# Designing an antibody Fv against EthD

A polar, highly charged surface is hard to bind, because every group a binder buries must give up water and find a suitable partner. This site, on the ethyl tert-butyl ether degradation protein EthD from a Rhodobiaceae bacterium, mixes lysines, acids, serines and histidines with a few hydrophobic side chains across helices and loops. All structures and outcomes here are computed, and none comes from a binding measurement.

Target: MIKLSFCLTRKSHLSRSEFQDYWINKHAPLVKSVSKDLKILKYDQIHCQNFDYLDTLRRARVPEGDFPHDYDGIAELYWGSWNIFKNINNEKKSRDAARLLWEDESKFINFHKSPQMFSNIKEIF

Starting Fv: VH: EVQLVESGGGLVQPGGSLRLSCAASGFTSSNYAMHWVRQAPGKGLEWVASIDVKEGTTSYADSVKGRFTISADTSKNTAYLQMNSLRAEDTAVYYCARREAALFLYWGQGTLVTVSS VL: DIQMTQSPSSLSASVGDRVTITCRASQSIDNDLAWYQQKPGKAPKLLIYSAFLLQSGVPSRFSGSRSGTDFTLTISSLQPEDFATYYCQQTYDGLYTFGQGTKVEIK

Numbering is sequential along each chain, and residues without a heavy-chain or light-chain label belong to the target. The starting Fv, which has no reliably modelled position on EthD, is the first lead.

Mutant 1. Glycine in place of heavy-chain Ala102 accompanies tyrosine in place of light-chain Thr91; neither original has dependable contacts. The pair is expected to hurt. The placement stays uncertain, so contacts cannot explain why.

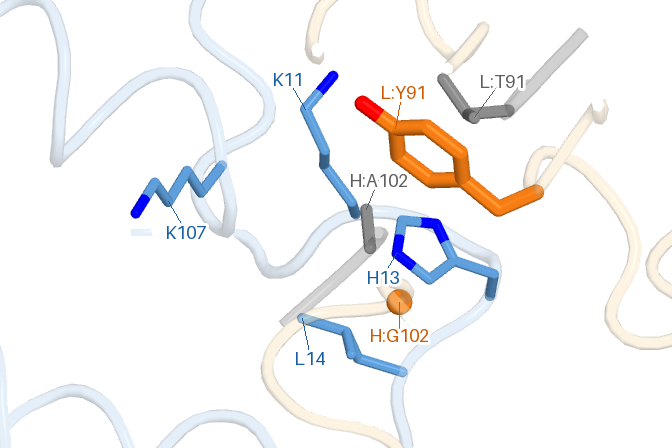
Glycine at heavy-chain 102 and tyrosine at light-chain 91 with Lys11, His13, Leu14 and Lys107; old side chains are gray, new ones orange and target residues blue. Throughout, dashed lines are the polar contacts of just the one model drawn; the text follows the consensus of the predictions, so the two can differ.

Mutant 2. This has glutamate in place of heavy-chain Lys54 and aspartate in place of heavy-chain Glu100, again without known contacts. It is a poorer predicted binder. The model still settles on no binding mode, leaving the cause open.

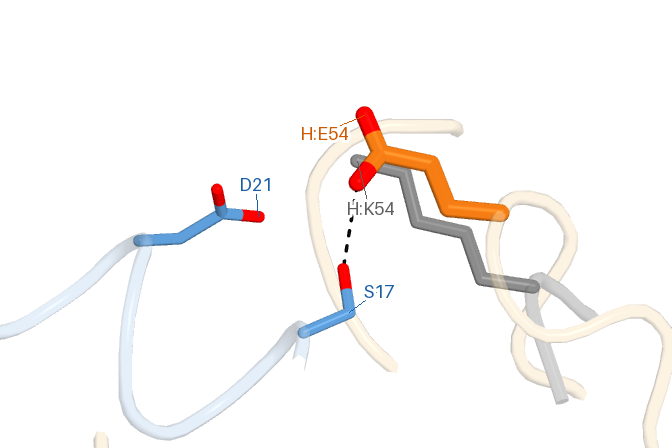
Glutamate in place of heavy-chain Lys54, with Ser17 and Asp21.

Mutant 3. The light chain takes tyrosine in place of Asp30 and isoleucine in place of Leu53, neither with established partners. The result is a large predicted gain and becomes the current lead. A defined complex appears, with light-chain Tyr30 against His112 and light-chain Ile53 against Trp102 and Glu103. These packing contacts probably anchor the Fv, though their shares cannot be separated.

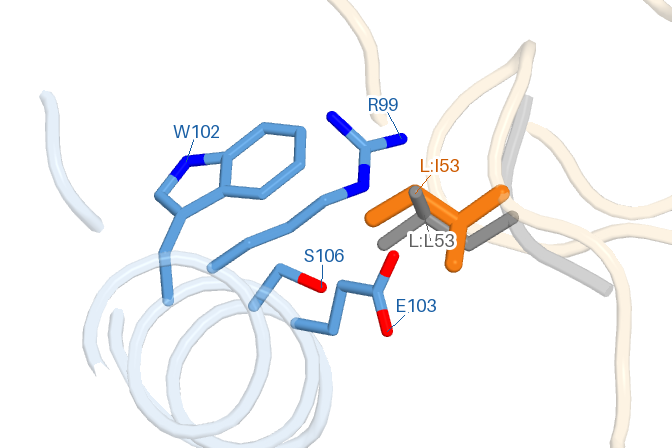
Isoleucine in place of light-chain Leu53, with target Arg99, Trp102, Glu103 and Ser106.

Mutant 4. Histidine goes in place of heavy-chain Arg99, which forms a salt bridge with Glu18, lies against His13 and hydrogen-bonds to its backbone. Aspartate goes in place of light-chain Tyr49, a framework residue that rests on Lys107 and hydrogen-bonds to the Glu103 backbone. Together they are expected to hurt badly. The complex loses definition, plausibly because both replacements are too short and histidine is mostly uncharged.

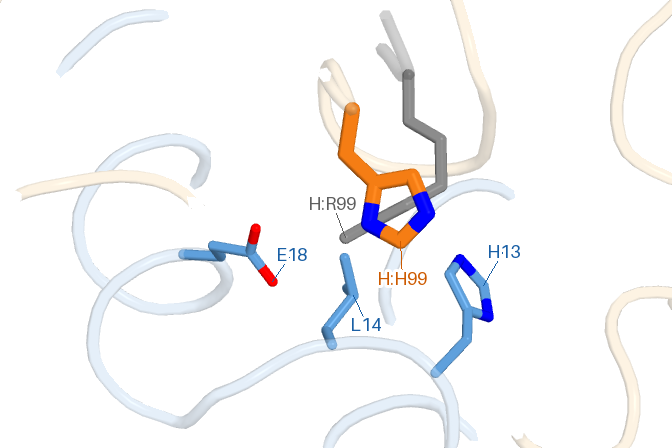
Histidine in place of heavy-chain Arg99, with His13, Leu14 and Glu18.

Mutant 5. Isoleucine in place of heavy-chain Ala101, which touches Tyr22, Lys107 and Phe108, comes with glutamine in place of light-chain Tyr30, the partner of His112. This is a predicted loss. Isoleucine additionally reaches Leu14 and glutamine still meets His112, but heavy-chain Glu100 stops packing on Tyr22 and light-chain Asp93 loses its backbone hydrogen bond to His13. Crowding or the missing ring could be responsible.

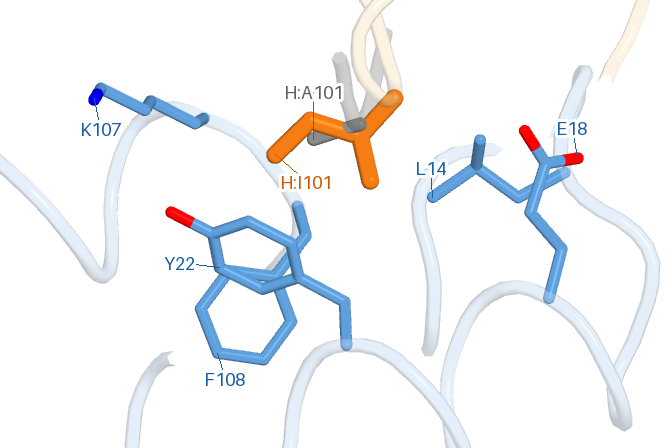
Isoleucine in place of heavy-chain Ala101, with Leu14, Glu18, Tyr22, Lys107 and Phe108.

Mutant 6. The light chain has leucine in place of Tyr49, the neighbor of Glu103 and Lys107, and tyrosine in place of Gly94, which only grazes Ser12 and His13. The combination is predicted to be very harmful. No dependable placement remains; leucine lacks tyrosine's reach, and a ring may not fit where glycine sits.

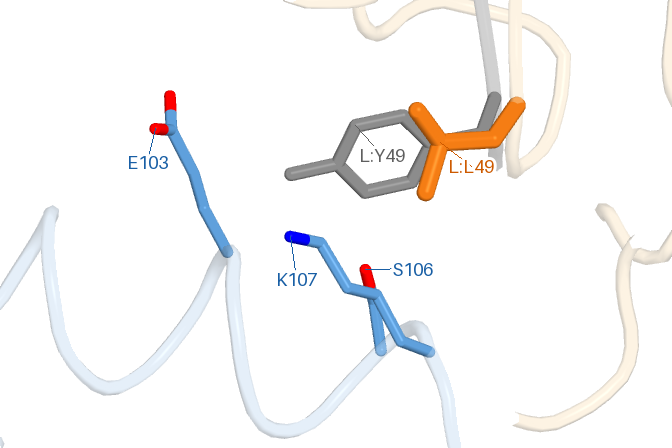
Leucine in place of light-chain Tyr49, with Glu103, Ser106 and Lys107.

Mutant 7. Glutamate in place of heavy-chain Leu103, which contacts Lys107, is paired with leucine in place of light-chain Tyr96, which contacts His13. A large predicted loss follows, and the binding mode becomes uncertain. An acid beside lysine might seem attractive, but the nonpolar stem of Lys107 may be what leucine covers. Losing the ring against His13 could matter just as much.

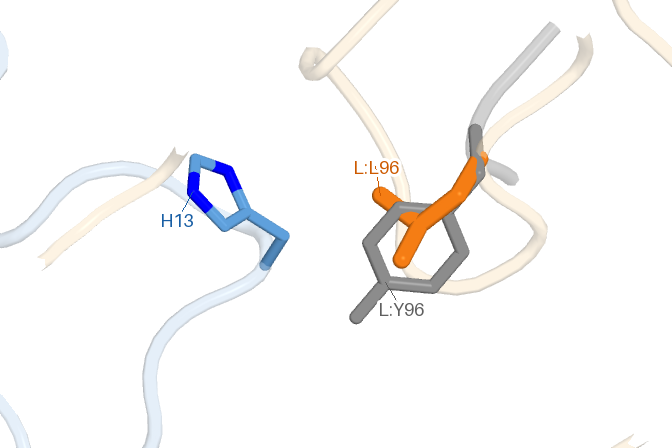
Leucine in place of light-chain Tyr96, with His13.

Mutant 8. The light chain receives phenylalanine in place of Tyr49, which contacts Glu103 and Lys107, and aspartate in place of Gly94, at the edge of Ser12 and His13. This is a poorer predicted binder. Phenylalanine stays on Lys107 but has no hydroxyl for Glu103. Aspartate meets His13, while light-chain Thr91 and Asp93 lose their backbone hydrogen bonds to it, suggesting a disturbed CDR-L3 loop.

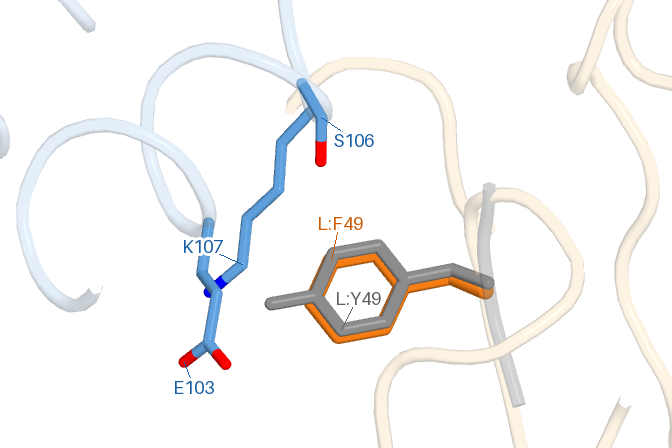
Phenylalanine in place of light-chain Tyr49, with Glu103, Ser106 and Lys107.

Mutant 9. Leucine in place of light-chain Tyr49 now joins glutamate in place of light-chain Tyr96, altering the contacts with Glu103, Lys107 and His13. The pair is expected to hurt severely. The model cannot position the Fv reliably, perhaps because both aromatic surfaces are gone.

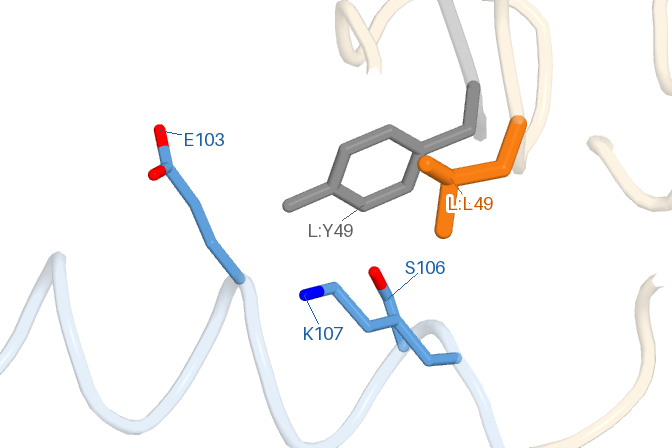
Leucine in place of light-chain Tyr49, with target Glu103, Ser106 and Lys107.

Mutant 10. Glutamate goes in place of heavy-chain Asp52, which sits near the like charge of Glu18, and leucine in place of light-chain Asp32, the salt-bridge partner of Lys11. The predicted loss is large, with no well-defined complex. The likely trouble is that a repulsive charge stays while an attractive one goes.

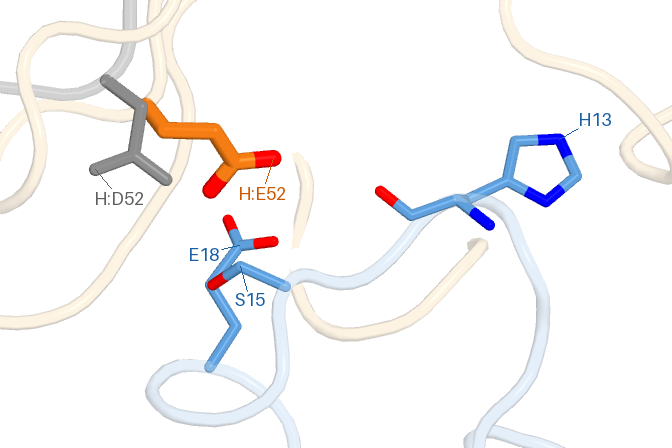
Glutamate in place of heavy-chain Asp52, overlaid on the current lead's pose, with His13, Ser15 and Glu18.

Mutant 11. The light chain takes asparagine in place of Tyr30, asparagine in place of Ile53 and tyrosine in place of Asp93. The originals touch His112, the Trp102–Glu103 patch and, through the backbone, His13, respectively. This is a far poorer predicted binder. Its placement is unresolved, possibly because small amides cannot supply the packing that appeared in mutant 3.

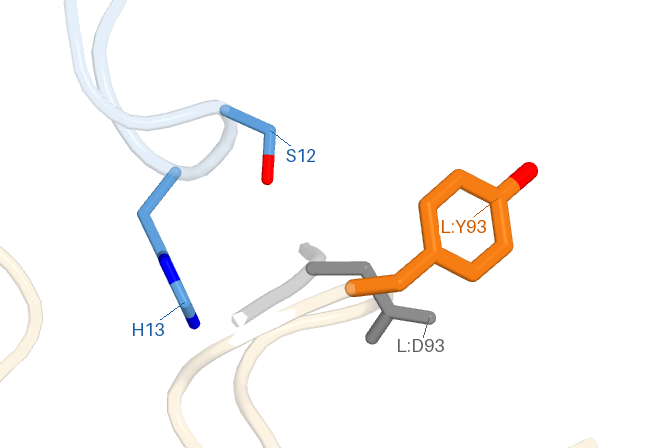
Tyrosine in place of light-chain Asp93, overlaid on the current lead's pose, with Ser12 and His13.

Mutant 12. Valine goes in place of heavy-chain Ala101, beside Tyr22, Lys107 and Phe108, and isoleucine in place of light-chain Thr91, whose backbone hydrogen-bonds to His13. The pair is expected to help and is carried forward. Valine adds Leu14 and a backbone hydrogen bond to Glu18, isoleucine keeps the His13 bond, and heavy-chain Ala102 trades packing on His13 for Lys107. Better nonpolar filling seems to outweigh the lost hydrogen bonds from light-chain Tyr49 and Asp93.

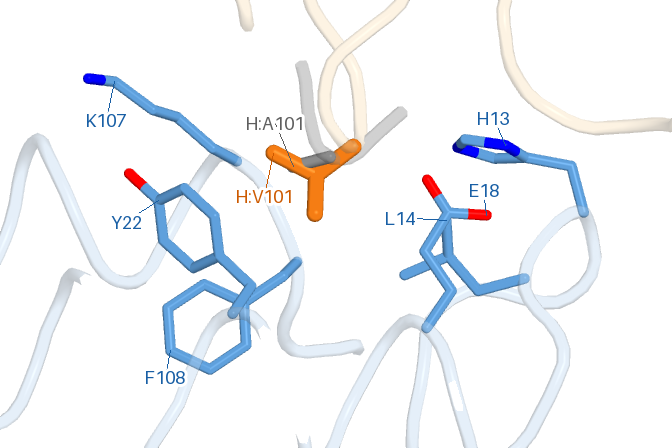
Valine in place of heavy-chain Ala101, with His13, Leu14, Glu18, Tyr22, Lys107 and Phe108.

Mutant 13. Histidine in place of heavy-chain Lys54, which pairs with Asp21, comes with methionine in place of light-chain Tyr49, which lies on Lys107. These are predicted to be very harmful. Histidine hydrogen-bonds to Ser17, heavy-chain Asn31 bonds to Asp21 and methionine still touches Lys107. That apparently cannot make up for losing the salt bridge, the ring and the backbone bond between heavy-chain Ala102 and Lys107.

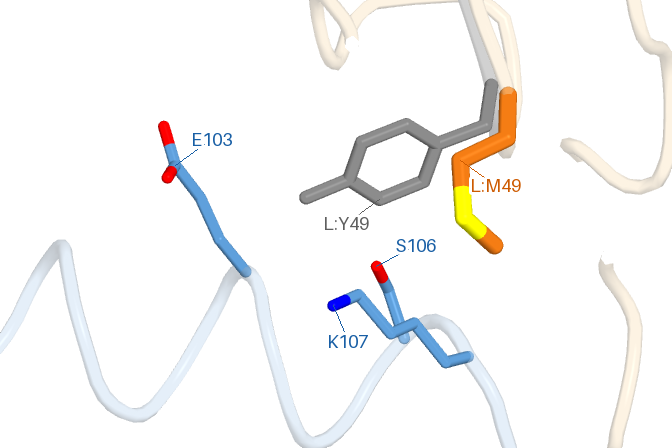
Methionine in place of light-chain Tyr49, with Glu103, Ser106 and Lys107.

Mutant 14. The light chain has aspartate in place of Asn31, which lacks a persistent contact, and alanine in place of Ser50, which hydrogen-bonds to Ser106 and its backbone. This better predicted binder becomes the current lead. Aspartate hydrogen-bonds to His112, alanine nestles against Ser106 and light-chain Tyr49 regains its Glu103 bond, although heavy-chain Glu55 leaves Ser15. The serine's bonds may have been worth little more than bonds to water.

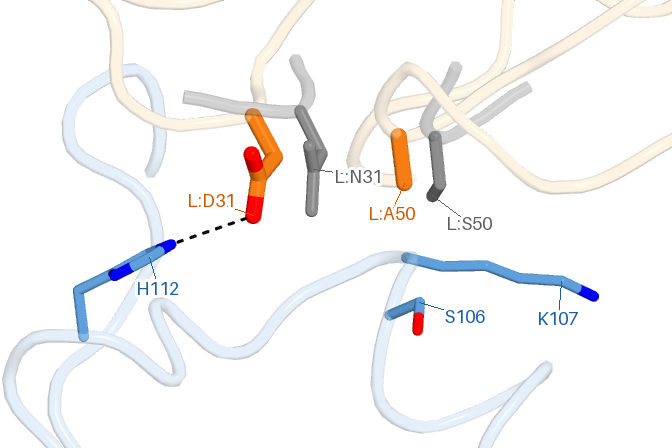
Alanine at light-chain 50 and aspartate at light-chain 31, with Ser106, Lys107 and His112.

Mutant 15. Methionine goes in place of heavy-chain Val101, which sits among Leu14, Tyr22, Lys107 and Phe108 and makes backbone bonds to His13 and Glu18. Glycine goes in place of heavy-chain Ala102, which touches Lys11 and Lys107 and bonds to the latter's backbone. The outcome is a heavy predicted loss, without a trustworthy complex. Methionine may overfill the space, and glycine may loosen CDR-H3.

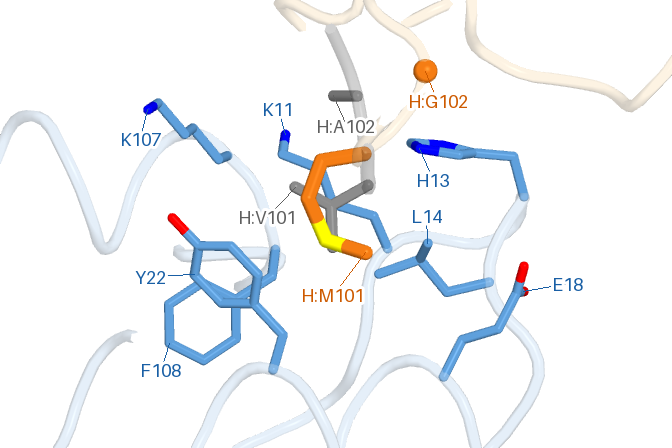
Methionine at heavy-chain 101 and glycine at heavy-chain 102, with Leu14, Tyr22, Lys107 and Phe108 among the surrounding residues.

Mutant 16. The light chain takes aspartate in place of Tyr30, against His112, and arginine in place of Tyr49, against Glu103 and Lys107. This is expected to hurt greatly. The placement is uncertain again, plausibly because both rings are removed and a positive charge arrives beside Lys107.

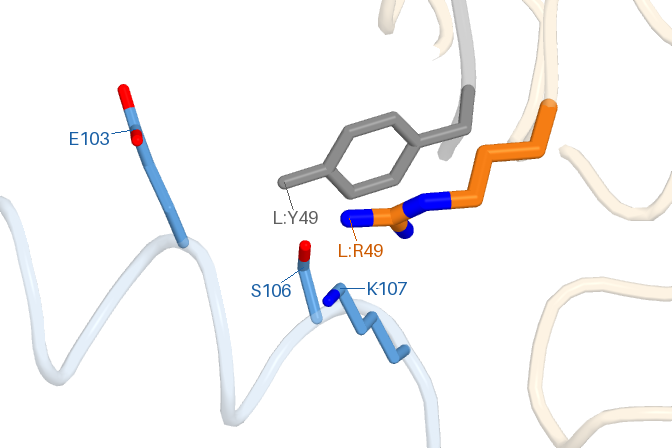
Arginine in place of light-chain Tyr49, with Glu103, Ser106 and Lys107.

Mutant 17. Aspartate goes in place of heavy-chain Tyr32, which hydrogen-bonds to Lys26, asparagine in place of heavy-chain Asp52, near Glu18, and glutamate in place of light-chain Asp31, which bonds to His112. The set is predicted to be helpful and is kept. Aspartate finds no lasting partner, asparagine just brushes Ser15 and Glu18, and glutamate retains the His112 bond. Heavy-chain Glu55 gains packing on Ser17, while heavy-chain Val101 loses its Glu18 bond. Relieved repulsion at Glu18 is a plausible reason, though not tested alone.

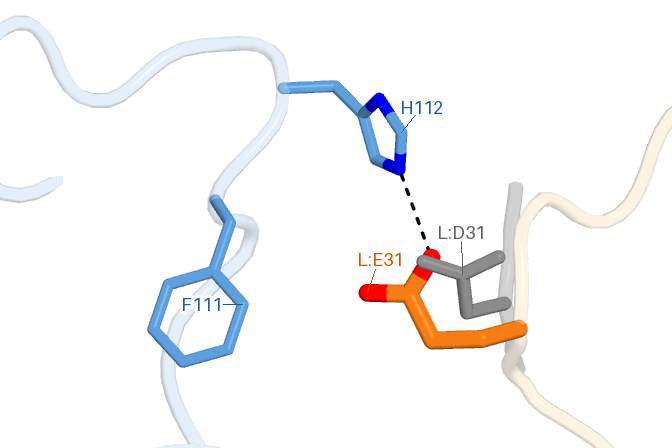
Glutamate in place of light-chain Asp31, with Phe111 and His112.

Mutant 17 is the best design overall, a far better predicted binder than the start, with a confidently modelled interface.

Final Fv: VH: EVQLVESGGGLVQPGGSLRLSCAASGFTSSNDAMHWVRQAPGKGLEWVASINVKEGTTSYADSVKGRFTISADTSKNTAYLQMNSLRAEDTAVYYCARREVALFLYWGQGTLVTVSS VL: DIQMTQSPSSLSASVGDRVTITCRASQSIYEDLAWYQQKPGKAPKLLIYAAFILQSGVPSRFSGSRSGTDFTLTISSLQPEDFATYYCQQIYDGLYTFGQGTKVEIK

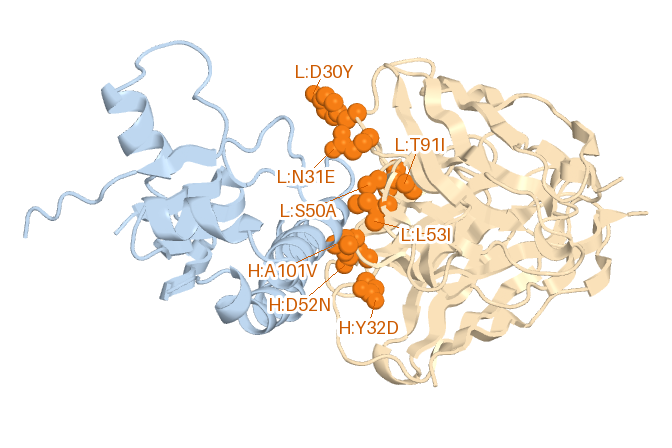
The final complex, with the target pale blue, the binder pale orange and side chains that differ from the start as orange spheres.

Since every mutant combines substitutions, preferences at single positions are inferences. The predictions favor compact nonpolar residues in CDR-H3: heavy-chain Val101 among Leu14, Tyr22 and Phe108, with heavy-chain Ala102 and Leu103 along Lys107. They favor light-chain tyrosines at 30, 49 and 96, against His112, Lys107 and His13. The light chain also does well with isoleucine at 53 beside Trp102, isoleucine at 91 beside His13, alanine at 50 and an acid at 31 to bond with His112.

The favored charges are complementary: heavy-chain Arg99 with Glu18, heavy-chain Lys54 with Asp21, heavy-chain Glu100 with Lys26 and light-chain Asp32 with Lys11, alongside a neutral residue at heavy-chain 52. The predictions argue against breaking these pairs, replacing those tyrosines, exceeding valine's size at heavy-chain 101, putting glycine at heavy-chain 102 or adding a side chain at light-chain Gly94.